Recognition of RuvA by an antibody Fv

A surface that mixes nonpolar side chains, charged groups and exposed backbone poses a problem of compensation: a binder must bury hydrocarbon while finding partners for the polar atoms it takes from water. Such a site runs across helices and loops of RuvA, a subunit of the bacterial Holliday junction branch migration complex.

The target sequence is: MIDFVEGELAAFSPTHLVVNVGGIGLHLSIPLSSFDTSKQQGERVRYLTHLHVREDIFALYGFATEAERALFRMLIGVSGIGPPMAQKVLSGISLGDFVDLLETGDAKGLTRIKGIGTKTAQRLVLELKDRVGDIAAGDRSNGKPDSEPSSIVGEATAALIGLGSNPGQARRIVEQVAENGDLTVEEIIKEALRNI

The starting Fv is: VH: QVQLVQSGAEVKKPGASVKVSCKASGYTFTNSVINWMRQAPGQGLEWMGWILVKYGVDTYADKFQGRVTFTLDTSISTAYMELSRLRSDDTAVYYCARNRLGSGTQSALDIWGQGTLVTVSS VL: DVVMTQSPLSLPVTLGQPASISCRSSQSLLNDNGKNYLHWYLQKPGQSPQLLIYEASNRYSGVPDRFSGSGSGTDFTLKISRVEAEDVGVYYCMQQSNFRYTFGQGTKLEIK

A model of the two together, with the target as the first chain:
């Protein structure tokens, strides 16, 4: 229902922020991985969201990246894990390390996350091991919101970074190649690979 | 379960072509890079190239450029490798393996096919 | 292309003793994100290769803690603290820089 929130940062902390959208302050609960200490009050920000609605709860959870949101949604689908626990998981371990623990079946490693016992860790592995590989965990989460819209340049750059390219180099090459006209993402990636 | 299943062994004559299939299951095929390797009898692994499934973008090792073609049928989650103008020194086990667009385990070849023996003899 | 050089190419080891395999690249494998795109694979007799160590130093799931990887840039090492019979096979390092991947020659580990 609400996919993202974009506006001016009115307040922020490691656990939440308030985004001013046309005079409406929206409170977003965030995991520590989405907290970015370089942000300043009044700065324009965009966060991906998950709206959680129950009879007595109406809450927005915010995320800097789609990978964080996707993992959060997988976690809350596991019996016994609600949004507060899912947020604790994302706050207590890097996204990449968590994905690795799940893919490798390391339930004991998961118990190091505060609030995760042996039974819960085993259930996480059982239910998520085969699904977590679909998450595009491209980097260690640093909590920076993605302000770049879905663009041909942005998409091609992300693909090169996901293939292991240096981010600055990938951006420069893609932008240089894209100057030459109306290219598709495929064409930009092909031409960029020739320039490396 | 996540797996890559390859087509069966083949025997070919010099000058022919071979097409090896690699069927993926248990994960989102379009979020992967399919790599092709070969291993001649008693020899080490040799990288032939990869194909980025989402965009159909491929890259080949220089040694195979012009003789190898990677194709996809995303409707059945299958990658193909075709090697043409076969020579006796193309006798090898051919492997597919995936990496994904990501870091950590996702940057490595975490899942391998079982291999396909291709024998080229007159 | 990036050249990967392994040593030794043949490694006879007594059960229970340590083993060490070196992998050197002709170019740095260190990415701007602080990661080395260098992976280790084990091919046991009659099997497909399997992932052992990723990004130089991280054990893949199910890999015993007697295996460790280290190094950065151009020089990498795989160590086995106590060799067991199941460790027999050929060990490969692989680089994934510049989108054109290469393997080392392989190191055949055998029990004396």
């Amino acid at each position: 229902m609400i996919d993202f929130v974009e506006g001016e940062l009115a307040a922020f902390s490691p656990t939440h922020l308030v985004v001013n959208v046309g005079g409406i302050g929206l409170h977003l609960s965030i995991p520590l991985s989405s907290f970015d200490t370089s942000k300043q009050q009044g700065e324009r920000v965009r966060y991906l969201t998950h709206l959680h609605v129950r009879e007595d709860i109406f809450a927005l959870y915010g995320f800097a990246t789609e990978a964080e949101r996707a993992l959060f949604r997988m976690l809350i689908g596991v019996s016994g894990i609600g949004p507060p626990m899912a947020q604790k998981v994302l706050s207590g371990i890097s996204l990449g390390d968590f994905v690795d623990l799940l893919e490798t079946g390391d339930a004991k490693g998961l118990t190091r996350i505060k609030g995760i016992g042996t039974k819960t860790a085993q259930r996480l592995v059982l239910e998520l091991k085969d699904r977590v590989g679909d998450i595009a965990a491209g980097d260690r989460s640093n909590g920076k919101p993605d302000s770049e819209p879905s663009s041909i340049v942005g998409e091609a750059t992300a693909a090169l970074i996901g293939l292991g390219s240096n981010p600055g180099q990938a951006r420069r090459i893609v932008e240089q190649v894209a100057e030459n006209g109306d290219l598709t993402v495929e064409e930009i990636i092909k031409e960029a690979l020739r320039n490396i | 379960q996540v797996q890559l299943v390859q087509s069966g062994a083949e025997v070919k004559k010099p000058g022919a072509s071979v097409k090896v299939s690699c069927k993926a299951s248990g994960y989102t095929f379009t979020n992967s890079v399919i790599n092709w390797m070969r291993q001649a009898p008693g020899q080490g692994l040799e990288w032939m190239g990869w194909i980025l499934v989402k965009y159909g973008v491929d890259t080949y090792a220089d040694k195979f450029q012009g003789r190898v073609t990677f194709t996809l049928d995303t409707s059945i989650s299958t990658a193909y490798m075709e090697l043409s103008r076969l020579r006796s020194d193309d006798t090898a086990v051919y492997y597919c393996a995936r990496n994904r667009l990501g870091s950590g385990t996702q940057s490595a070849l975490d899942i391998w096919g079982q291999g396909t023996l291709v024998t080229v003899s007159s | 292309d990036v050249v990967m050089t392994q040593s030794p190419l043949s490694l006879p080891v007594t059960l229970g003793q340590p083993a060490s395999i070196s992998c050197r690249s002709s170019q740095s494998l260190l990415n701007d994100n602080g990661k080395n795109y260098l992976h280790w694979y084990l091919q046991k007799p009659g099997q497909s290769p399997q992932l052992l160590i990723y990004e130089a130093s991280n054990r893949y799931s199910g890999v015993p803690d007697r295996f460790s990887g280290s190094g950065s840039g151009t020089d990498f090492t795989l160590k086995i603290s106590r060799v067991e019979a199941e460790d027999v096979g050929v060990y490969y390092c692989m680089q994934q820089s510049n989108f054109r991947y290469t393997f080392g020659q392989g190191t055949k580990l055998e029990i004396k």

The effect of each sequence change is inferred from structure prediction, so both structures and outcomes are computed, not measured. Numbering is sequential along each chain and follows no antibody scheme. Binder residues are marked VH or VL, and unmarked residues belong to RuvA. Each variant is made from the incumbent, the best design so far, and compared with it.

The first variant combines VH N31Y/S103N with VL D32L/Y54N. Initially VH N31 hydrogen-bonds to the D134 backbone, VH S103 grazes A137 and D139, the VL D32 backbone bonds to N166, and VL Y54 has no steady partner. Predicted affinity falls. The pose shifts and both bonds vanish, a combined loss that may explain the result.

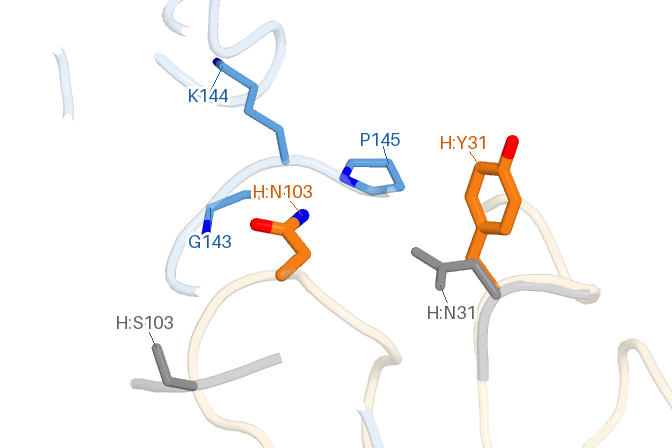
VH N31Y/S103N near target G143, K144 and P145, with old side chains gray, new ones orange and target residues blue. In every panel, a dashed line is a polar contact in that particular model; the description keeps to bonds found in a majority of the models.

VH L52S/T105L comes with VL S61L/F99L. VL F99 lies against L160, L163, S165, L193 and I196, and VL S61 bonds to T104, while the VH pair makes little contact. The variant underperforms in silico. VH L105 reaches L163, but VL L99 meets only G164, and VH Y55 leaves E155 and V185. The new packing probably fails to repay what is displaced.

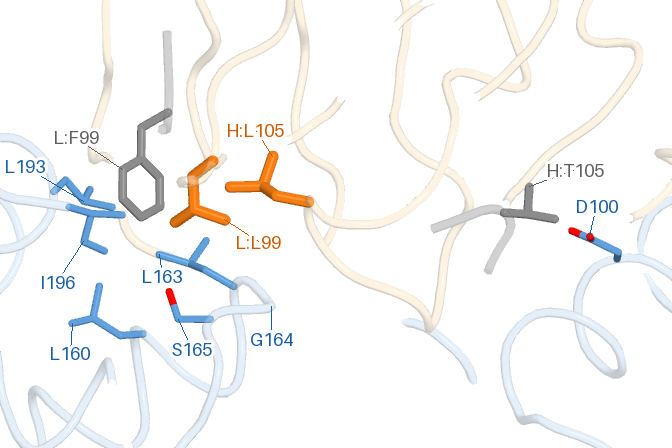
VL F99L and VH T105L with target L160, L163, G164, L193 and I196.

VH N99Q/G104F alters two CDR-H3 residues that lack steady contacts. Predicted binding is improved, and this becomes the incumbent. In a shifted pose, VH Q99 bonds to the G162 backbone, and VH F104 settles against I93, L101, R112 and I113. A longer amide and a ring that buries nonpolar surface could both contribute.

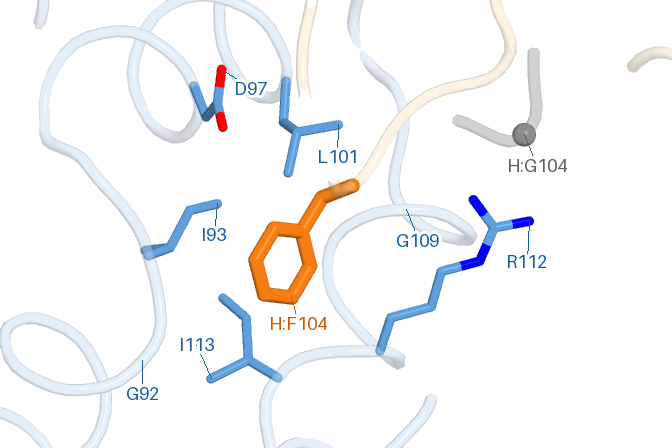
VH G104F among target I93, L101, R112 and I113.

In VL N33D/Q96N, the original asparagine brushes I161 and P167, and the glutamine brushes L163 and G164. Predicted affinity falls sharply. No reliable pose emerges, and such marginal contacts do not explain the loss.

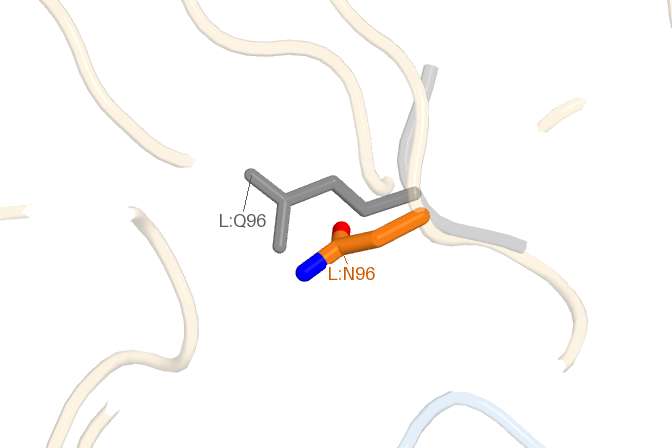
VL Q96N, with no target residue close enough to draw.

VH Y55L/R98K replaces a tyrosine that bonds to E155 and covers V185, E186 and I189, and an arginine that bonds to T104. The pair is computed to be unfavorable. VH L55 retains some packing, but neither replacement keeps its predecessor's hydrogen bond. Tyrosine plausibly suits this spot by offering both a ring and a hydroxyl.

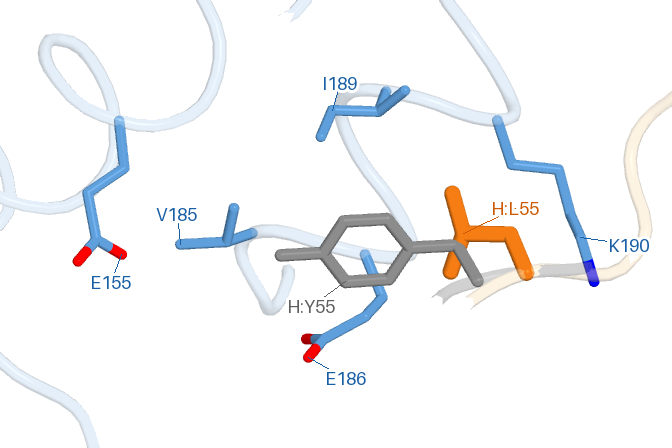
VH Y55L with target E155, V185, E186, I189 and K190.

VH S103P is joined by VL N31R/N33D/F99V. In the incumbent, VH S103 bonds to D97 and VL N31 to the S165 backbone; VL N33 is peripheral, and VL F99 covers the patch around L163. The variant outperforms in silico and is carried forward. VL R31 bonds to the backbones of I161, G164 and S165, VL V99 keeps L163, L193 and I196, and VH P103 and VH F104 meet A67 as the pose shifts. Arginine's several donors may suit the loop's carbonyls, though its share is not isolated.

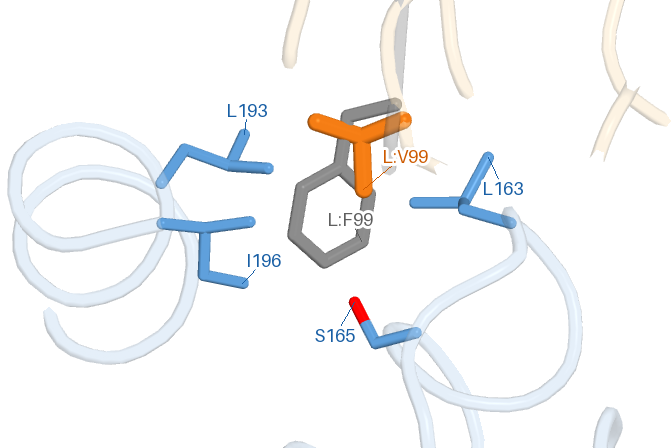
VL F99V beside target L163, S165, L193 and I196.

Next come VH G102R and VL D32F/D33I/N98Q. Of the old residues, only VL D32 has a firm contact, with N166. Predicted binding is reduced. VH R102 forms salt bridges with D97 and D100, and the new CDR-L1 side chains find packing partners, but VH Q99 loses G162 and VH F104 loses L71. The added contacts may draw the Fv into a poorer fit.

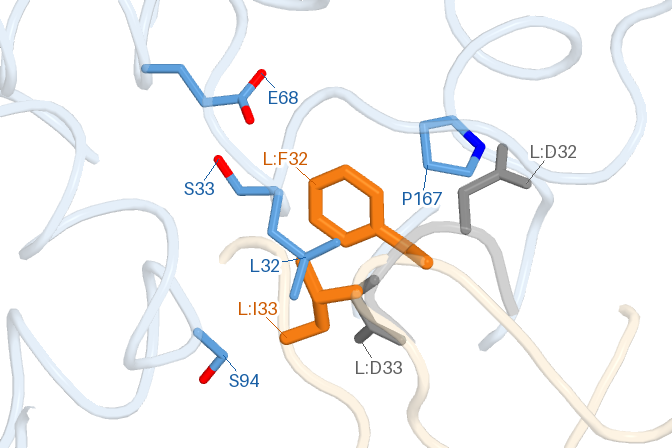
VL D32F/D33I near target L32, S33, S94 and P167.

VH V57W with VL Y101M replaces a valine resting on I189 and K190 and a tyrosine that touches L163 and bonds to its backbone. The combination is computed to be strongly unfavorable. Tryptophan may crowd the target helix, but without a dependable pose this is conjecture.

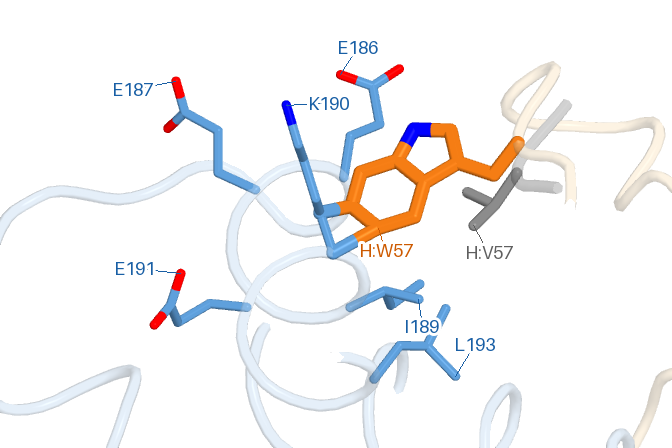
VH V57W beside target E186, I189, K190 and L193.

VH L101E with VL R31P changes a leucine lying on G162 and the arginine bonded to the loop backbone. Predicted binding is essentially unchanged, and the incumbent stays. VH E101 makes only faint contact, and VL P31 simply rests on N166. New packing elsewhere, on I161 and G164, may offset the lost bonds.

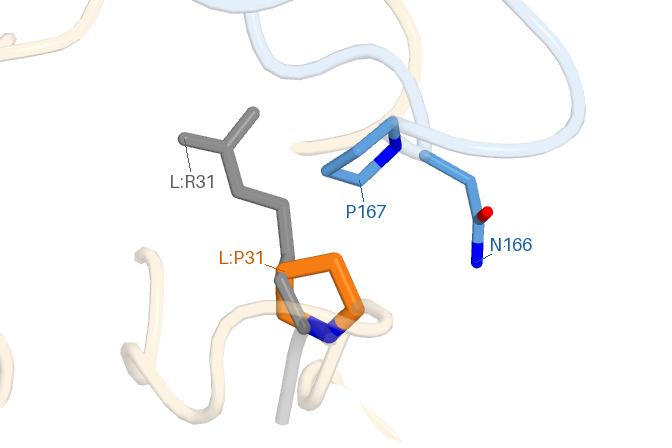
VL R31P next to target N166 and P167.

VH N31D/P103N is paired with VL D32S/Y101L. VH N31 now has no steady partner, while VH P103 touches A67, VL D32 holds N166 and VL Y101 holds L163. The variant underperforms by a wide margin in silico. None of the replacements makes firm contact, and VH F104 leaves A67, L71 and L95, suggesting that two regions loosen together.

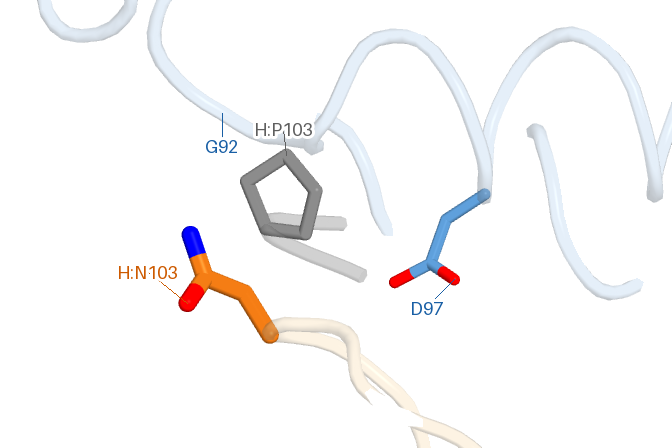
VH P103N with target G92 and D97.

In VH G26E/T59R/R100K plus VL D32P, the main contacts at stake are the salt bridge from VH R100 to D100 and the bond from VL D32 to N166. Predicted affinity holds about level, and the substitutions are not retained. Both interactions disappear, but VH R59 bonds to the L193 backbone and VL P32 meets P167, perhaps an even trade.

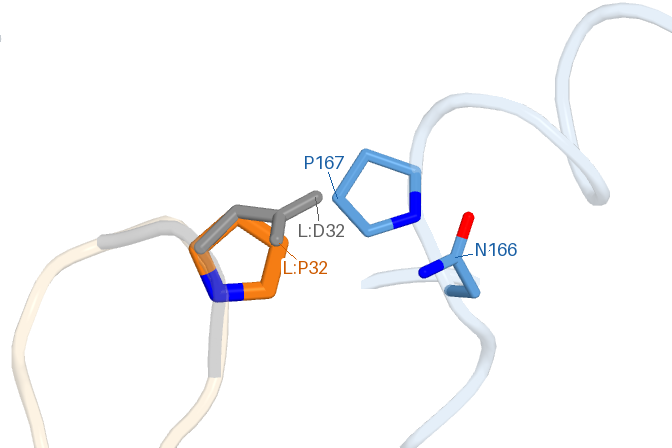
VL D32P beside target N166 and P167.

VH W50L accompanies VL R31Y/K35E/N98T. VH W50 spans L163 and L193, VL R31 bonds to the loop, VL K35 sits near the like-charged R140, and VL N98 is marginal. Predicted affinity falls. Although VL E35 pairs with K108, VH L50 loses L193, VL Y31 lacks the backbone bonds, and VH F104 sheds contacts. These losses together probably outweigh the salt bridge.

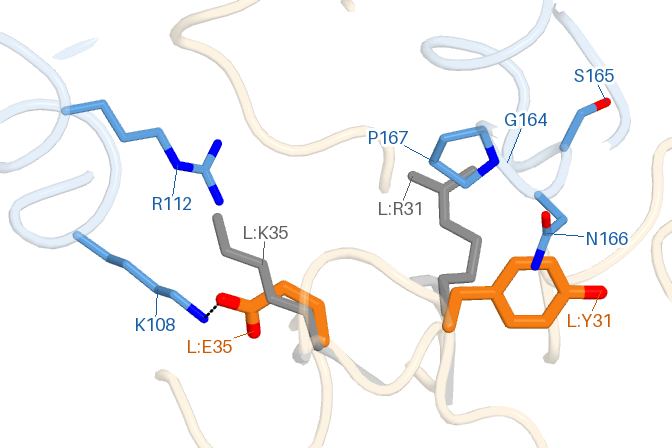
VL R31Y/K35E with target K108, S165 and N166.

VH L101F and VL D33H/V99L/Y101F affect residues around the same loop: VH L101 touches G162, VL V99 and VL Y101 touch L163, and VL D33 is free. Predicted binding is about the same, leaving the incumbent in place. VL F101 loses its hold, but VH F101 spreads over A159, G162 and L163, and VH Q99 switches to the L163 backbone, which may compensate.

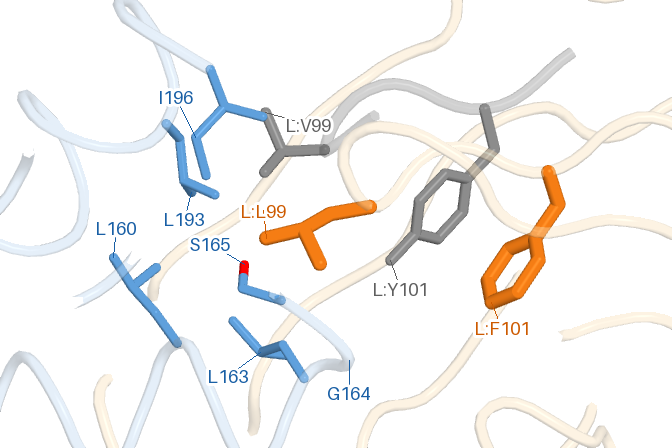
VL V99L/Y101F with target L163, G164, S165 and I196.

VH T59V/G102R is combined with VL Y37E/Y101E. Only VL Y101, on L163, is firmly engaged beforehand. The set is computed to be unfavorable. VH R102 reaches G162, but VL E101 has no steady contact and VL E37 only skims G164. Carboxylates are probably poor neighbors for a leucine and backbone carbonyls.

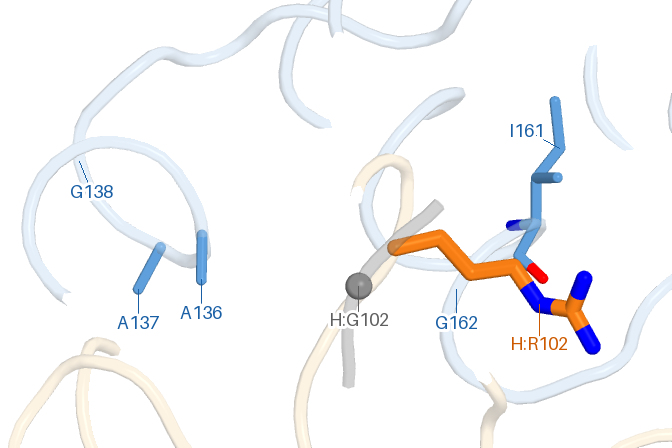
VH G102R near target A137, I161 and G162.

Another variant carries VH G26F/L101V/F104E and VL D33A. VH F104 lies among A67, E68, L71, L95, V99 and I135, VH L101 touches G162, and the other two are unengaged. Predicted binding is greatly reduced. No new residue keeps a steady contact. A likely contributor is the cost of burying glutamate in a mostly nonpolar pocket bordered by E68.

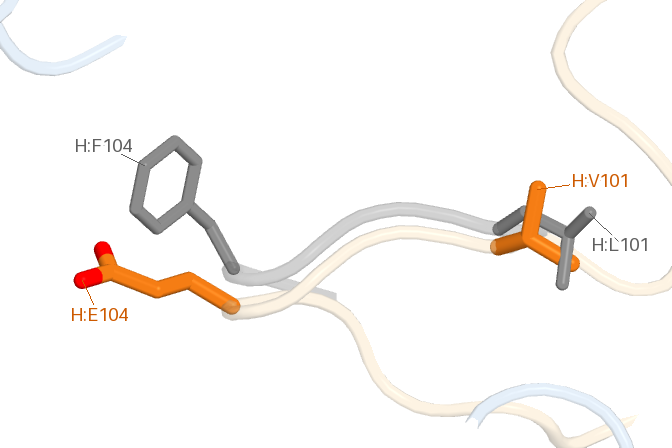
VH L101V/F104E, with no target residue near enough to show.

VH Y55A/F104V exchanges the ring in that pocket and the ring on V185, E186 and I189. The variant underperforms in silico. VH A55 keeps only E186 and VH V104 only L95, so both seem too short to cover their patches.

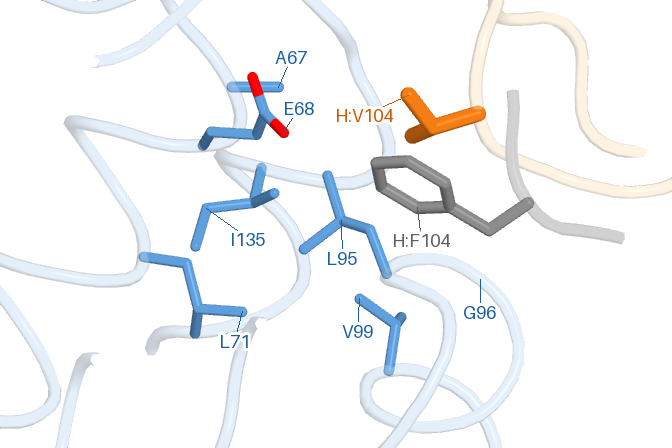
VH F104V among target A67, L71, L95, V99 and I135.

VH V57I/F104L comes with VL Y37L/Q96N. VH V57 rests on I189 and K190, VH F104 occupies the pocket, and the VL pair makes only glancing contact. Predicted affinity rises, giving a new incumbent. VH L104 keeps A67, L95, V99, I135 and a backbone bond to G96, VH I57 adds E186, and VL L37 meets G164. The pose shifts, and VL Y54 and VL S61 bond to D97 and D106, respectively. The gain plausibly comes from several small improvements in fit.

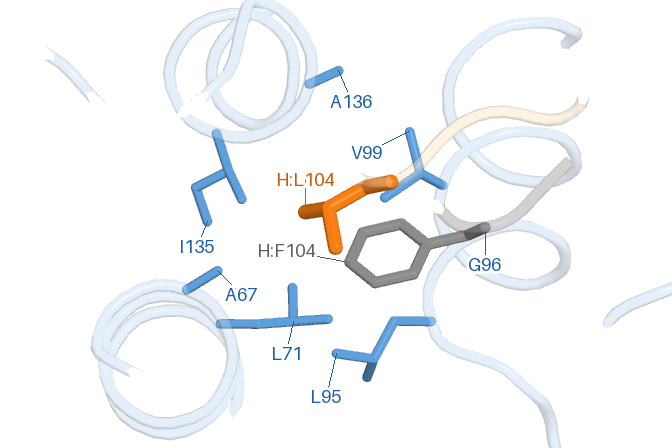
VH F104L with target A67, L95, G96, V99 and I135.

This design is the overall best, with a confidently modelled interface and predicted binding far better than at the start. It carries VH V57I/N99Q/S103P/G104L and VL N31R/N33D/Y37L/Q96N/F99V. These include VL N33D/Q96N, the pair that fares so poorly on an earlier incumbent, a reminder that an outcome belongs to a whole combination and its background.

Its sequences are: VH: QVQLVQSGAEVKKPGASVKVSCKASGYTFTNSVINWMRQAPGQGLEWMGWILVKYGIDTYADKFQGRVTFTLDTSISTAYMELSRLRSDDTAVYYCARQRLGPLTQSALDIWGQGTLVTVSS VL: DVVMTQSPLSLPVTLGQPASISCRSSQSLLRDDGKNLLHWYLQKPGQSPQLLIYEASNRYSGVPDRFSGSGSGTDFTLKISRVEAEDVGVYYCMQNSNVRYTFGQGTKLEIK

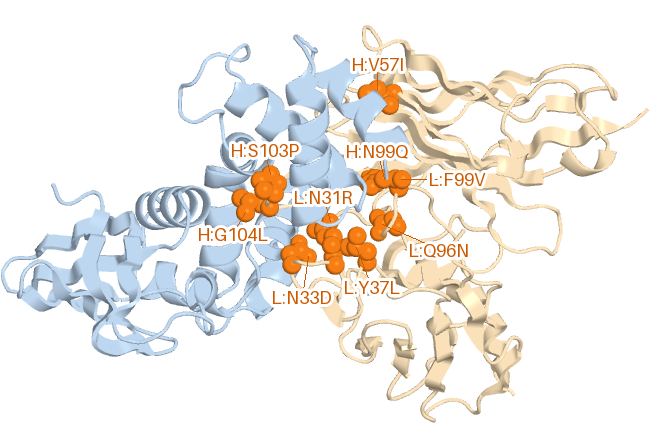
The final complex, with RuvA pale blue, the Fv pale orange and side chains that differ from the start as orange spheres.

The predictions favor a binder that engages three regions of RuvA. At the pocket formed by A67, L95, V99 and I135, they prefer a sizable nonpolar residue at VH 104, leucine or phenylalanine. Along the helix bearing I189, they prefer tyrosine at VH 55, which also reaches E155, and valine or isoleucine at VH 57. Around L163 and the adjoining loop, they favor nonpolar cover from VH W50 and VL V99, with donors such as VH Q99, VL R31 and VL Y101 for the target backbone. Individual bonds there appear exchangeable when other contacts compensate.

The choices to avoid, each judged only alongside other substitutions, are glutamate or valine at VH 104, smaller aliphatic residues at VH 50 or VH 55, tryptophan at VH 57, and nonaromatic residues at VL 101. Added salt bridges bring no predicted gain in the variants that also give up established packing and backbone bonds.